A lone tryptophan lies toward one edge of the site on this target, a DUF2267 domain-containing protein from unclassified Elusimicrobiota. The site is mostly helical, and the binder is an 83-residue minibinder with three helices.

Target sequence: MTESSQAHLFDKALAKTRHWLKEIELELGFNNPNDAYRALRAVLHAVRDRLPVKESAELAAQLPIMITGMYYSGWTPVNKPLKTKNLDEFMDTVAAQLPKGMDPLRITRGVIKVLERHVSAGEIKDVRRNFPEHLRQIWDEVPQYTR

Starting binder: DDDDDDDLESMFKSLFEDGLERQIRVLLRLHKGKGSAEEFERELKRLFRHIVKKEGFDREEEKELEKEIFKALARVKKALKRQ

This is the structural model for those sequences.
């Protein structure tokens, strides 16, 4: 009699999360889920903090539940969105959560590619609109044809 | 050096609960001051259906999720009451 156990929900959610981390491992050449987790968290936090509260909630709604937990970790709605003047400032916020020696721009682009595989195109466009032109390097427009 | 090489699975278990609680807290924040319990309930049902779709839960998993959302809502309300 295991069908009433929350273990089924946890196992299902964990499998989805492991699939995302595996995609990040493959995209960035990592050999372990810890680095993929750190990369995903760093980029999600940096993107999250550039979004107004309502837009942040709309993006979070398209993430698997465990990744939504990661997305909101340490989040406060006060003073959001953060104003980021240039690419280097944005990259510093990503790098602050990464092990030394990782390239934050490469990490950001790779994680965003994975996000684009899972998040609707309309939501990706809405999120990207919150980024000024000089930060456009972090957004992969379309790695393949959209039709 | 430390236990950040710790059990990723344990970390993900807490993220599951945090994900539910955080979404409920944000829903309450966006709803605050508007007033009717019916409006909040509709938004909570919309959240429920969205999670089911996004996670790919089947009918049995939907029933379990409903229990988990109710538990998360109770925990959030209790925490806000103590504030």
């Amino acid at each position: 009699m295991t069908e009433s156990s929350q273990a089924h929900l946890f196992d299902k959610a964990l499998a989805k999360t492991r699939h995302w981390l595996k995609e990040i491992e493959l995209e960035l050449g990592f050999n372990n889920p810890n680095d993929a987790y750190r990369a995903l968290r760093a980029v999600l936090h940096a993107v999250r903090d550039r979004l107004p509260v309502k837009e942040s909630a709309e993006l979070a709604a398209q993430l698997p539940i465990m990744i939504t937990g990661m997305y909101y970790s340490g989040w406060t709605p006060v003073n959001k969105p953060l104003k980021t003047k240039n690419l280097d400032e944005f990259m510093d916020t990503v790098a602050a959560q990464l092990p030394k020696g990782m390239d934050p721009l490469r990490i950001t682009r790779g994680v965003i590619k994975v996000l684009e595989r899972h998040v609707s195109a309309g939501e990706i466009k809405d999120v990207r609109r919150n980024f000024p032109e000089h930060l456009r390097q972090i957004w992969d427009e379309v790695p393949q044809y959209t039709r | 050096d430390d236990d950040d090489d710790d059990d990723l699975e344990s970390m993900f278990k807490s993220l599951f609960e945090d994900g539910l609680e955080r979404q409920i807290r944000v829903l309450l924040r966006l709803h605050k001051g508007k007033g009717s319990a019916e409006e909040f309930e509709r938004e909570l049902k919309r959240l429920f259906r969205h999670i089911v779709k996004k996670e790919g839960f089947d009918r049995e998993e939907e029933k379990e999720l409903e229990k988990e959302i109710f538990k998360a809502l109770a925990r959030v309300k209790k925490a806000l009451k103590r504030q």

All complexes here are models, and every binding outcome is predicted from them rather than measured. Each candidate edits the reference, meaning the best binder so far, which is initially the starting design.

The first candidate changes Leu65 to Ile in binder helix 3, where the leucine grazes target Leu9. The edit is predicted to be neutral for binding and is not kept. Isoleucine rests more fully against Leu9, but the two aliphatic side chains seem interchangeable here.

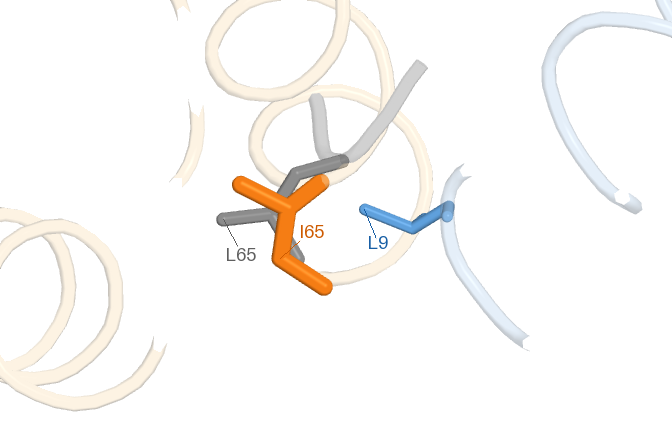
Leu65 to Ile beside target Leu9, with the old side chain gray, the new one orange and target residues blue. Dashes in these pictures mark polar contacts in a single prediction; the description keeps to bonds found in a majority of the models.

Next come Met11 to Phe in helix 1 and Lys54 to Thr in helix 2. Met11 touches target Tyr37, while Lys54 touches target Leu63 and hydrogen-bonds through its backbone to target Lys16. This binder is expected to bind more avidly than the reference, and replaces it. Phe11 stays on Tyr37, and Thr54 keeps the backbone bond while shifting to target Pro64. Aromatic pairing or a compact side chain beside the target loop could help, but the effects are not separated.

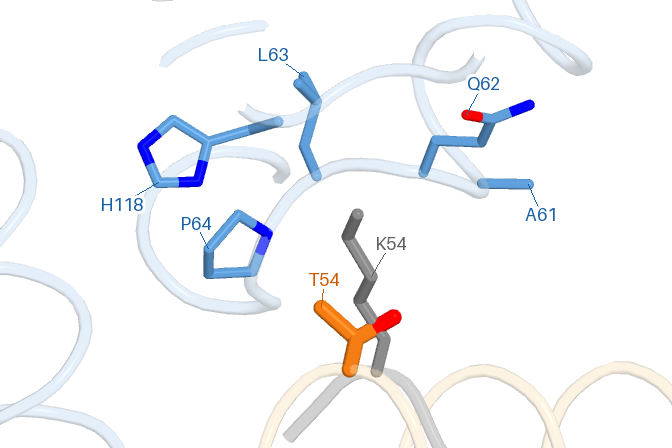
Lys54 to Thr near target Ala61, Gln62, Leu63 and Pro64.

Val26 to Met alters a helix 1 residue lying against target Ala57, Tyr72 and Trp75. The variant keeps its predicted affinity, and the reference stands. Methionine meets the same partners, and new hydrogen bonds from binder Gln23 to target Thr68 and the Ala60 backbone bring no evident benefit.

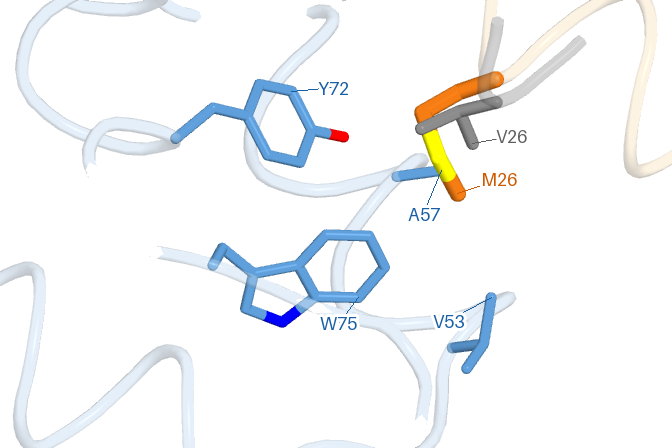
Val26 to Met among target Val53, Ala57, Tyr72 and Trp75.

Arg22 to Met replaces a helix 1 residue that leans on target Tyr72. The computed effect on binding is favorable, and the edit is carried forward. Met22 reaches target Trp75 as well as Tyr72. A flexible, nonpolar side chain probably suits this aromatic pair better than a charged one.

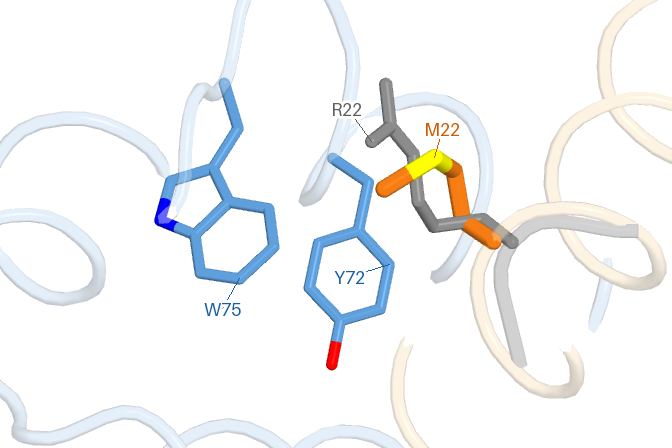
Arg22 to Met beside target Tyr72 and Trp75.

One candidate combines Met22 to Ile, Phe57 to Tyr in the loop after helix 2, and Glu61 to Tyr in helix 3. Met22 covers target Tyr72 and Trp75; the others touch target Leu9 and Lys12, with Glu61 salt-bridged to the lysine. The set greatly weakens predicted affinity and is dropped. Ile22 loses Trp75, and Tyr61 lies on target His8 and Leu9 without the bridge. Either loss may outweigh the new hydrogen bond from Tyr57 to the Leu9 backbone.

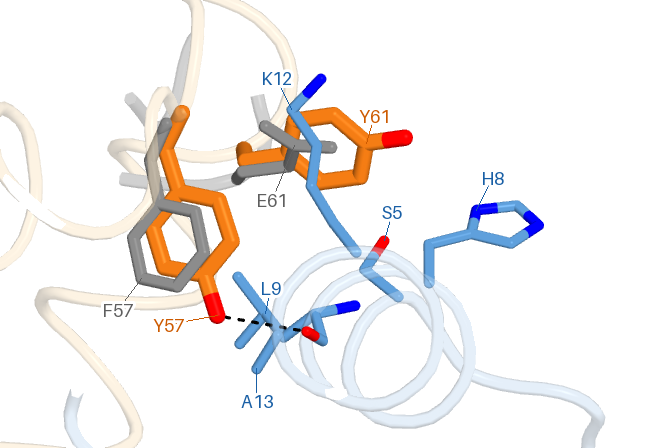
Glu61 to Tyr and Phe57 to Tyr near target His8, Leu9 and Lys12.

Glu55 to Lys, at the end of helix 2, comes with Asp58 to Glu in the loop. Glu55 touches target Ala13 and Pro64 and hydrogen-bonds to the Ile65 backbone; Asp58 brushes target Lys12. With these edits, the modeled binder holds the target far more loosely, so neither is kept. Lys55 bonds instead to target Thr68 and the Ala60 and Leu63 backbones, and Glu58 forms a salt bridge with Lys12. A plausible cost is that the lysine side chain cannot accept a hydrogen bond from Ile65.

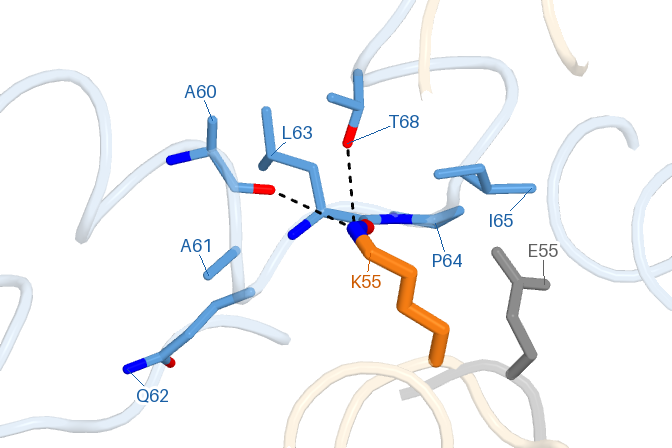
Glu55 to Lys near target Ala60, Leu63, Pro64, Ile65 and Thr68.

Leu65 to Gln returns to the binder position that skims target Leu9. The edit is predicted to be strongly unfavorable for binding and is discarded. Gln65 contacts Leu9, while binder Glu61 leaves that leucine and hydrogen-bonds to target His8. Since isoleucine is tolerated, the likely trouble is a polar amide in nonpolar surroundings.

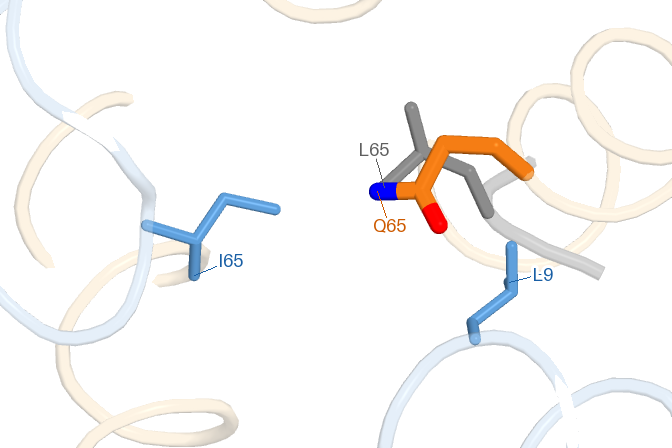
Leu65 to Gln with target Leu9 and Ile65.

Phe16 to Lys in helix 1 is paired with Glu55 to Tyr. Phe16 sits among target Leu9, Ala13, Ile65 and Met66, and Glu55 bonds to the Ile65 backbone. This binder is expected to bind far less avidly than the reference, which stays. The new lysine finds no lasting contact, whereas Tyr55 retains a backbone bond and touches more of the target. Emptying the hydrophobic patch is the likelier cause, though the tyrosine may contribute.

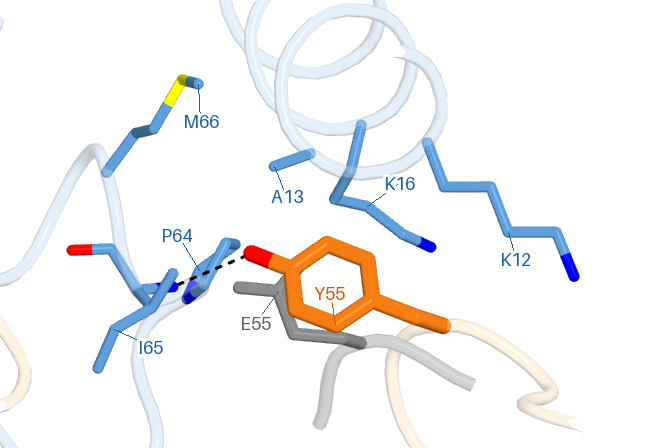
Glu55 to Tyr among target Lys12, Ala13, Lys16, Pro64 and Ile65.

Glu61 to Asp shortens the acid that touches target Leu9 and pairs with target Lys12. The variant retains its computed affinity and is not adopted. Asp61 preserves those contacts, and binder Asp58 also bridges to Lys12, suggesting that charge matters more than reach here.

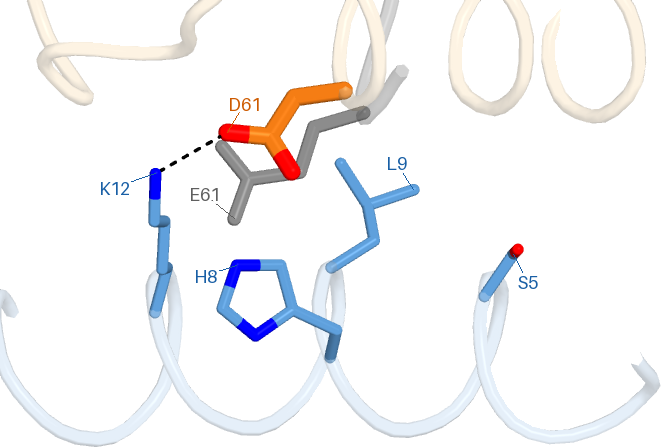
Glu61 to Asp near target Ser5, His8, Leu9 and Lys12.

Arg29 to Tyr changes a helix 1 residue with no persistent target partner. The prediction is no effect on binding, so the reference is unchanged. Tyr29 settles against target Val53 and Pro77, a contact that apparently adds little by itself.

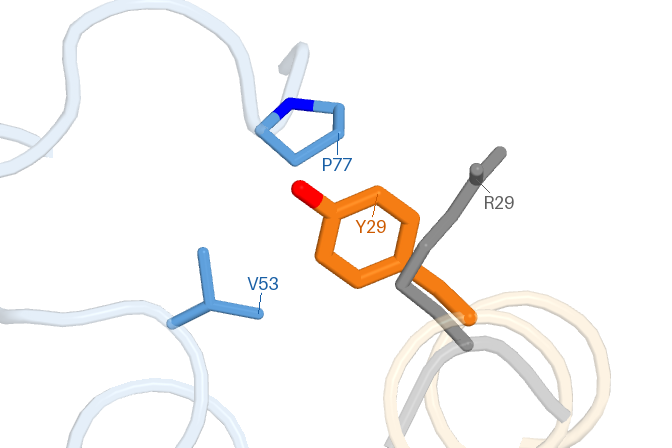
Arg29 to Tyr beside target Val53 and Pro77.

Lys13 to Phe, also in helix 1, replaces a side chain resting on target Phe10. The edit leaves predicted affinity as it is and is set aside. Phe13 keeps Phe10 and adds target Met1, but a chain terminus may be too mobile to offer much.

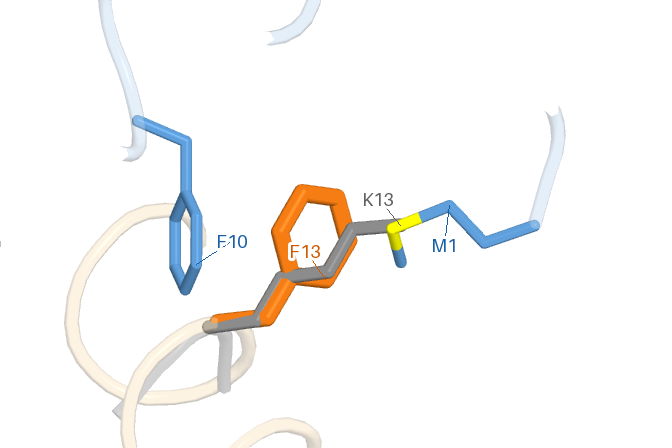
Lys13 to Phe with target Met1 and Phe10.

Gln23 to Val in helix 1 accompanies Glu64 to Arg and Leu65 to Phe in helix 3. Gln23 touches target Thr68, Glu64 touches target Gln6 and Leu9 and bonds to the latter's backbone, and Leu65 just reaches Leu9. Once these edits are made, the binder is predicted to bind more loosely, and they are dropped. Val23 only grazes target Thr68 and Tyr72. Arg64 and Phe65 both contact Leu9, but the hydrogen bond is gone. Lost contacts or added bulk could each be responsible.

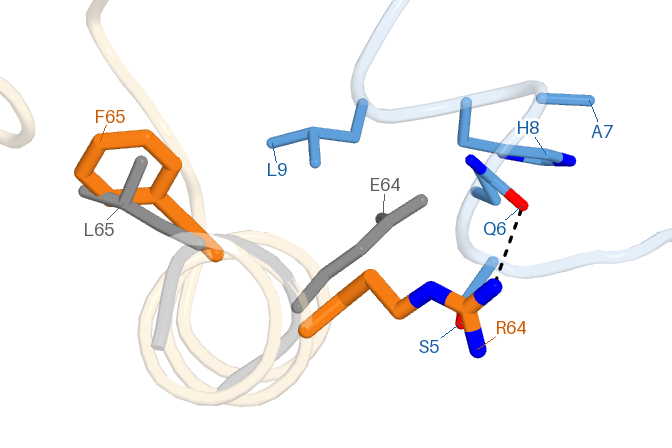
Glu64 to Arg and Leu65 to Phe along target Ser5 through Leu9.

Val26 to Met recurs, now with binder Met22 nearby and the valine still against target Ala57, Tyr72 and Trp75. The edit is computed to be neutral for binding, and valine stays. Methionine holds the same partners while binder Leu30 loses target Val53, so extra length seems to offer no net advantage.

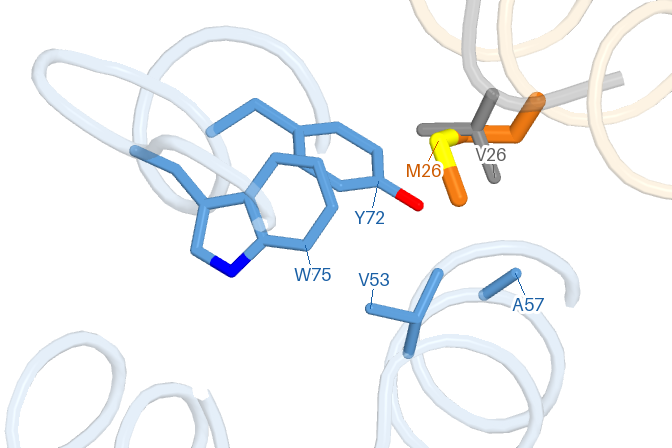
Val26 to Met beside target Val53, Ala57, Tyr72 and Trp75.

Lys13 to Ile and Glu64 to Gln alter the contact with target Phe10 and those with target Gln6 and Leu9, respectively. The binder is expected to bind about as avidly as the reference, which remains. The contacts survive, including the bond to the Leu9 backbone, so neither charge appears essential.

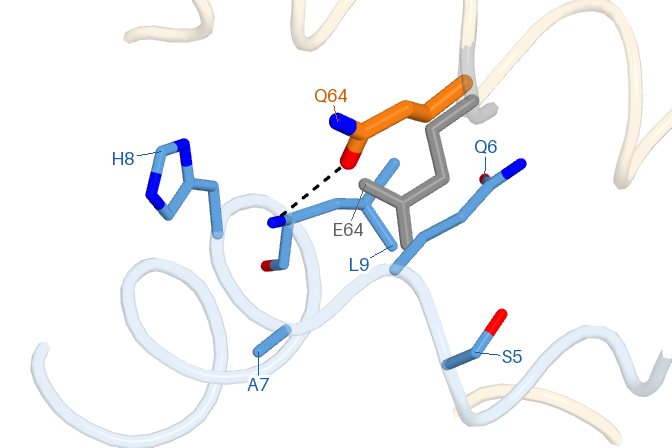
Glu64 to Gln near target Gln6 and Leu9.

Another candidate joins Gln23 to Arg, Arg29 to Tyr and Glu55 to Asp. Gln23 rests on target Thr68, Arg29 lacks a stable partner, and Glu55 meets target Ala13, Pro64 and the Ile65 backbone. The variant gains predicted affinity and becomes the reference. Arg23 adds target Ala61, Tyr29 covers target Val53 and Pro77, and Asp55 keeps the backbone bond while trading Ala13 for packing against Ile65. Binder Ile51 also reaches Ile65. Because Tyr29 alone is neutral, the gain probably involves Arg23, Asp55 or the combination.

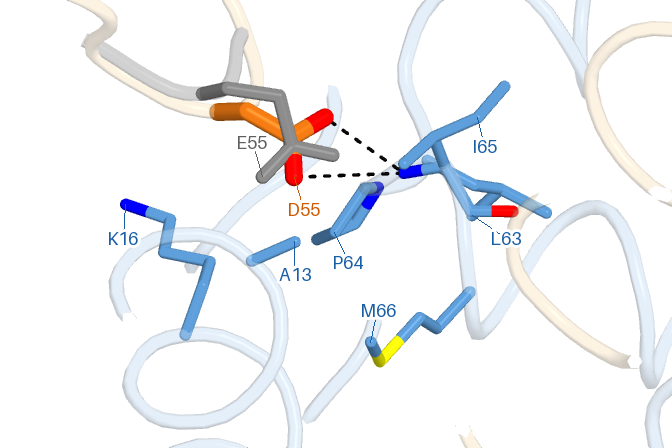
Glu55 to Asp near target Ala13, Pro64 and Ile65.

Asp4 to Phe, Leu8 to Ser and Lys13 to Glu all fall early in helix 1. Of the old residues, only Lys13 has a steady partner, target Phe10. The modeled effect on binding is negligible, and none is retained. Phe4 meets target Pro33, Asn34 and Tyr37, Ser8 brushes target Arg18, and Glu13 stays on Phe10. The added contacts do not explain the flat result.

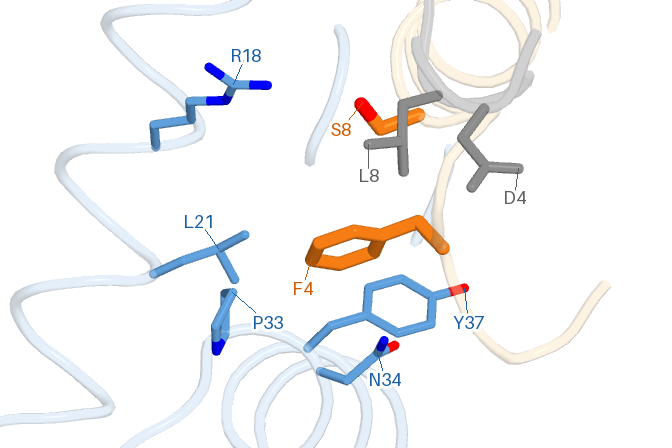
Asp4 to Phe and Leu8 to Ser near target Arg18, Pro33, Asn34 and Tyr37, with the old binder overlaid on the new pose.

Leu15 to Tyr and Gly19 to Arg in helix 1 come with Ile51 to Leu in helix 2. Leu15 lies on target Met66 and Met70, Gly19 skims target Ile65, Thr68 and Gly69, and Ile51 touches Ile65. The set sharply weakens computed affinity and is rejected. Tyr15 loses steady contact, Arg19 presses on Gly69, and Leu51 keeps Ile65. Binder Phe16 and Met22 also lose target Met66 and Trp75, respectively. Larger side chains may be wedging helix 1 away, though no single edit can be blamed.

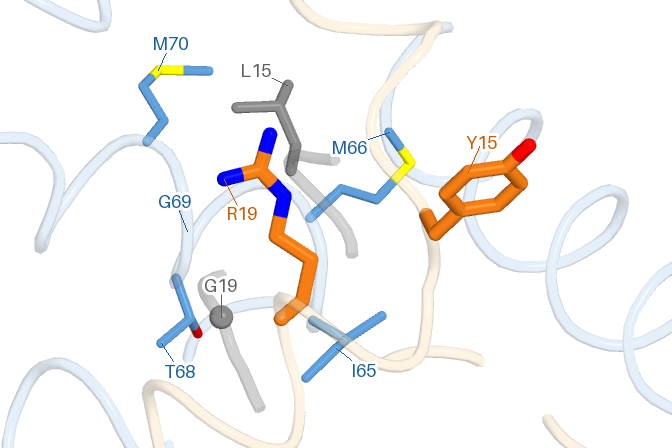
Gly19 to Arg and Leu15 to Tyr facing target Ile65, Met66, Thr68, Gly69 and Met70.

Phe16 to Tyr adds a hydroxyl to the ring lodged among target Leu9, Ala13, Ile65 and Met66. With it, the binder is predicted to bind more loosely, so phenylalanine stays. Tyr16 keeps those partners and adds target Phe10, but binder Ile51 loses Ile65, Phe57 loses Ala13, and Thr54 loses a bond to the target Ala61 backbone. Fitting a hydroxyl into this nonpolar patch probably costs more than the new hydrogen bonds from binder Arg23 return.

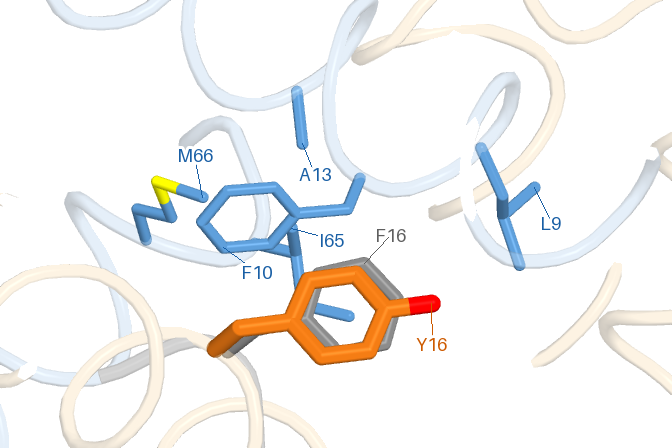
Phe16 to Tyr among target Leu9, Phe10, Ala13, Ile65 and Met66.

Glu64 to Leu and Leu65 to Tyr change neighbors that both now contact target Leu9, with Glu64 also on target Ser5 and Gln6. The pair is predicted to be highly unfavorable for binding and is not kept. Both new residues touch Leu9, but Leu64 misses Gln6, and binder Arg23, Ile51 and Phe57 each lose some packing. These distant changes suggest a shifted binder, perhaps from crowding by the tyrosine or removal of the polar side chain.

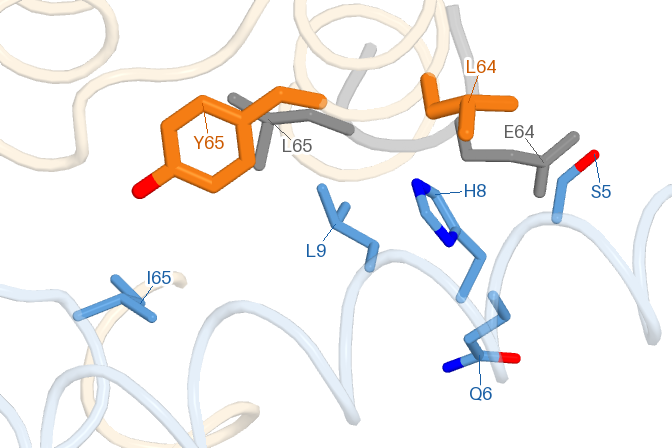
Glu64 to Leu and Leu65 to Tyr near target Ser5, Gln6, Leu9 and Ile65.

The best design overall carries Met11 to Phe, Arg22 to Met, Gln23 to Arg, Arg29 to Tyr, Lys54 to Thr and Glu55 to Asp. It is predicted to bind far better than the start, and its interface is modeled with confidence.

Final binder: DDDDDDDLESFFKSLFEDGLEMRIRVLLYLHKGKGSAEEFERELKRLFRHIVKTDGFDREEEKELEKEIFKALARVKKALKRQ

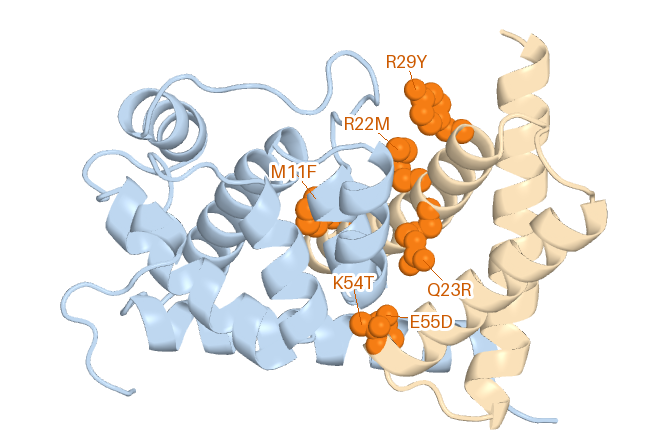
The whole final complex, with the target pale blue, the binder pale orange and side chains that differ from the start as orange spheres.

The predictions favor a largely nonpolar face on binder helix 1. Phe16 fills the patch formed by target Leu9, Ala13, Ile65 and Met66, flanked by binder Phe12 and Leu15. Met22 spans target Tyr72 and Trp75 and is the only gain traced to a single edit. Phe11 against target Tyr37 and Arg23 against target Ala61 and Thr68 are supported only as parts of combinations.

Around that face, the models favor short polar residues, binder Thr54 and Asp55, bonding to the target backbone at Ala61 and Ile65, though these too arrive with other edits. They also favor an acid at binder position 61 for target Lys12, and leucine or isoleucine at binder position 65 beside target Leu9. Binder position 64 accepts glutamate or glutamine, and positions 13, 26 and 29 tolerate the substitutions tried.

The clearest thing to avoid is added polarity at binder positions 16 and 65. Combined edits also argue against a positive charge at 55 and extra bulk at 15, 19 or 65. New contacts at the rim do little on their own for predicted affinity.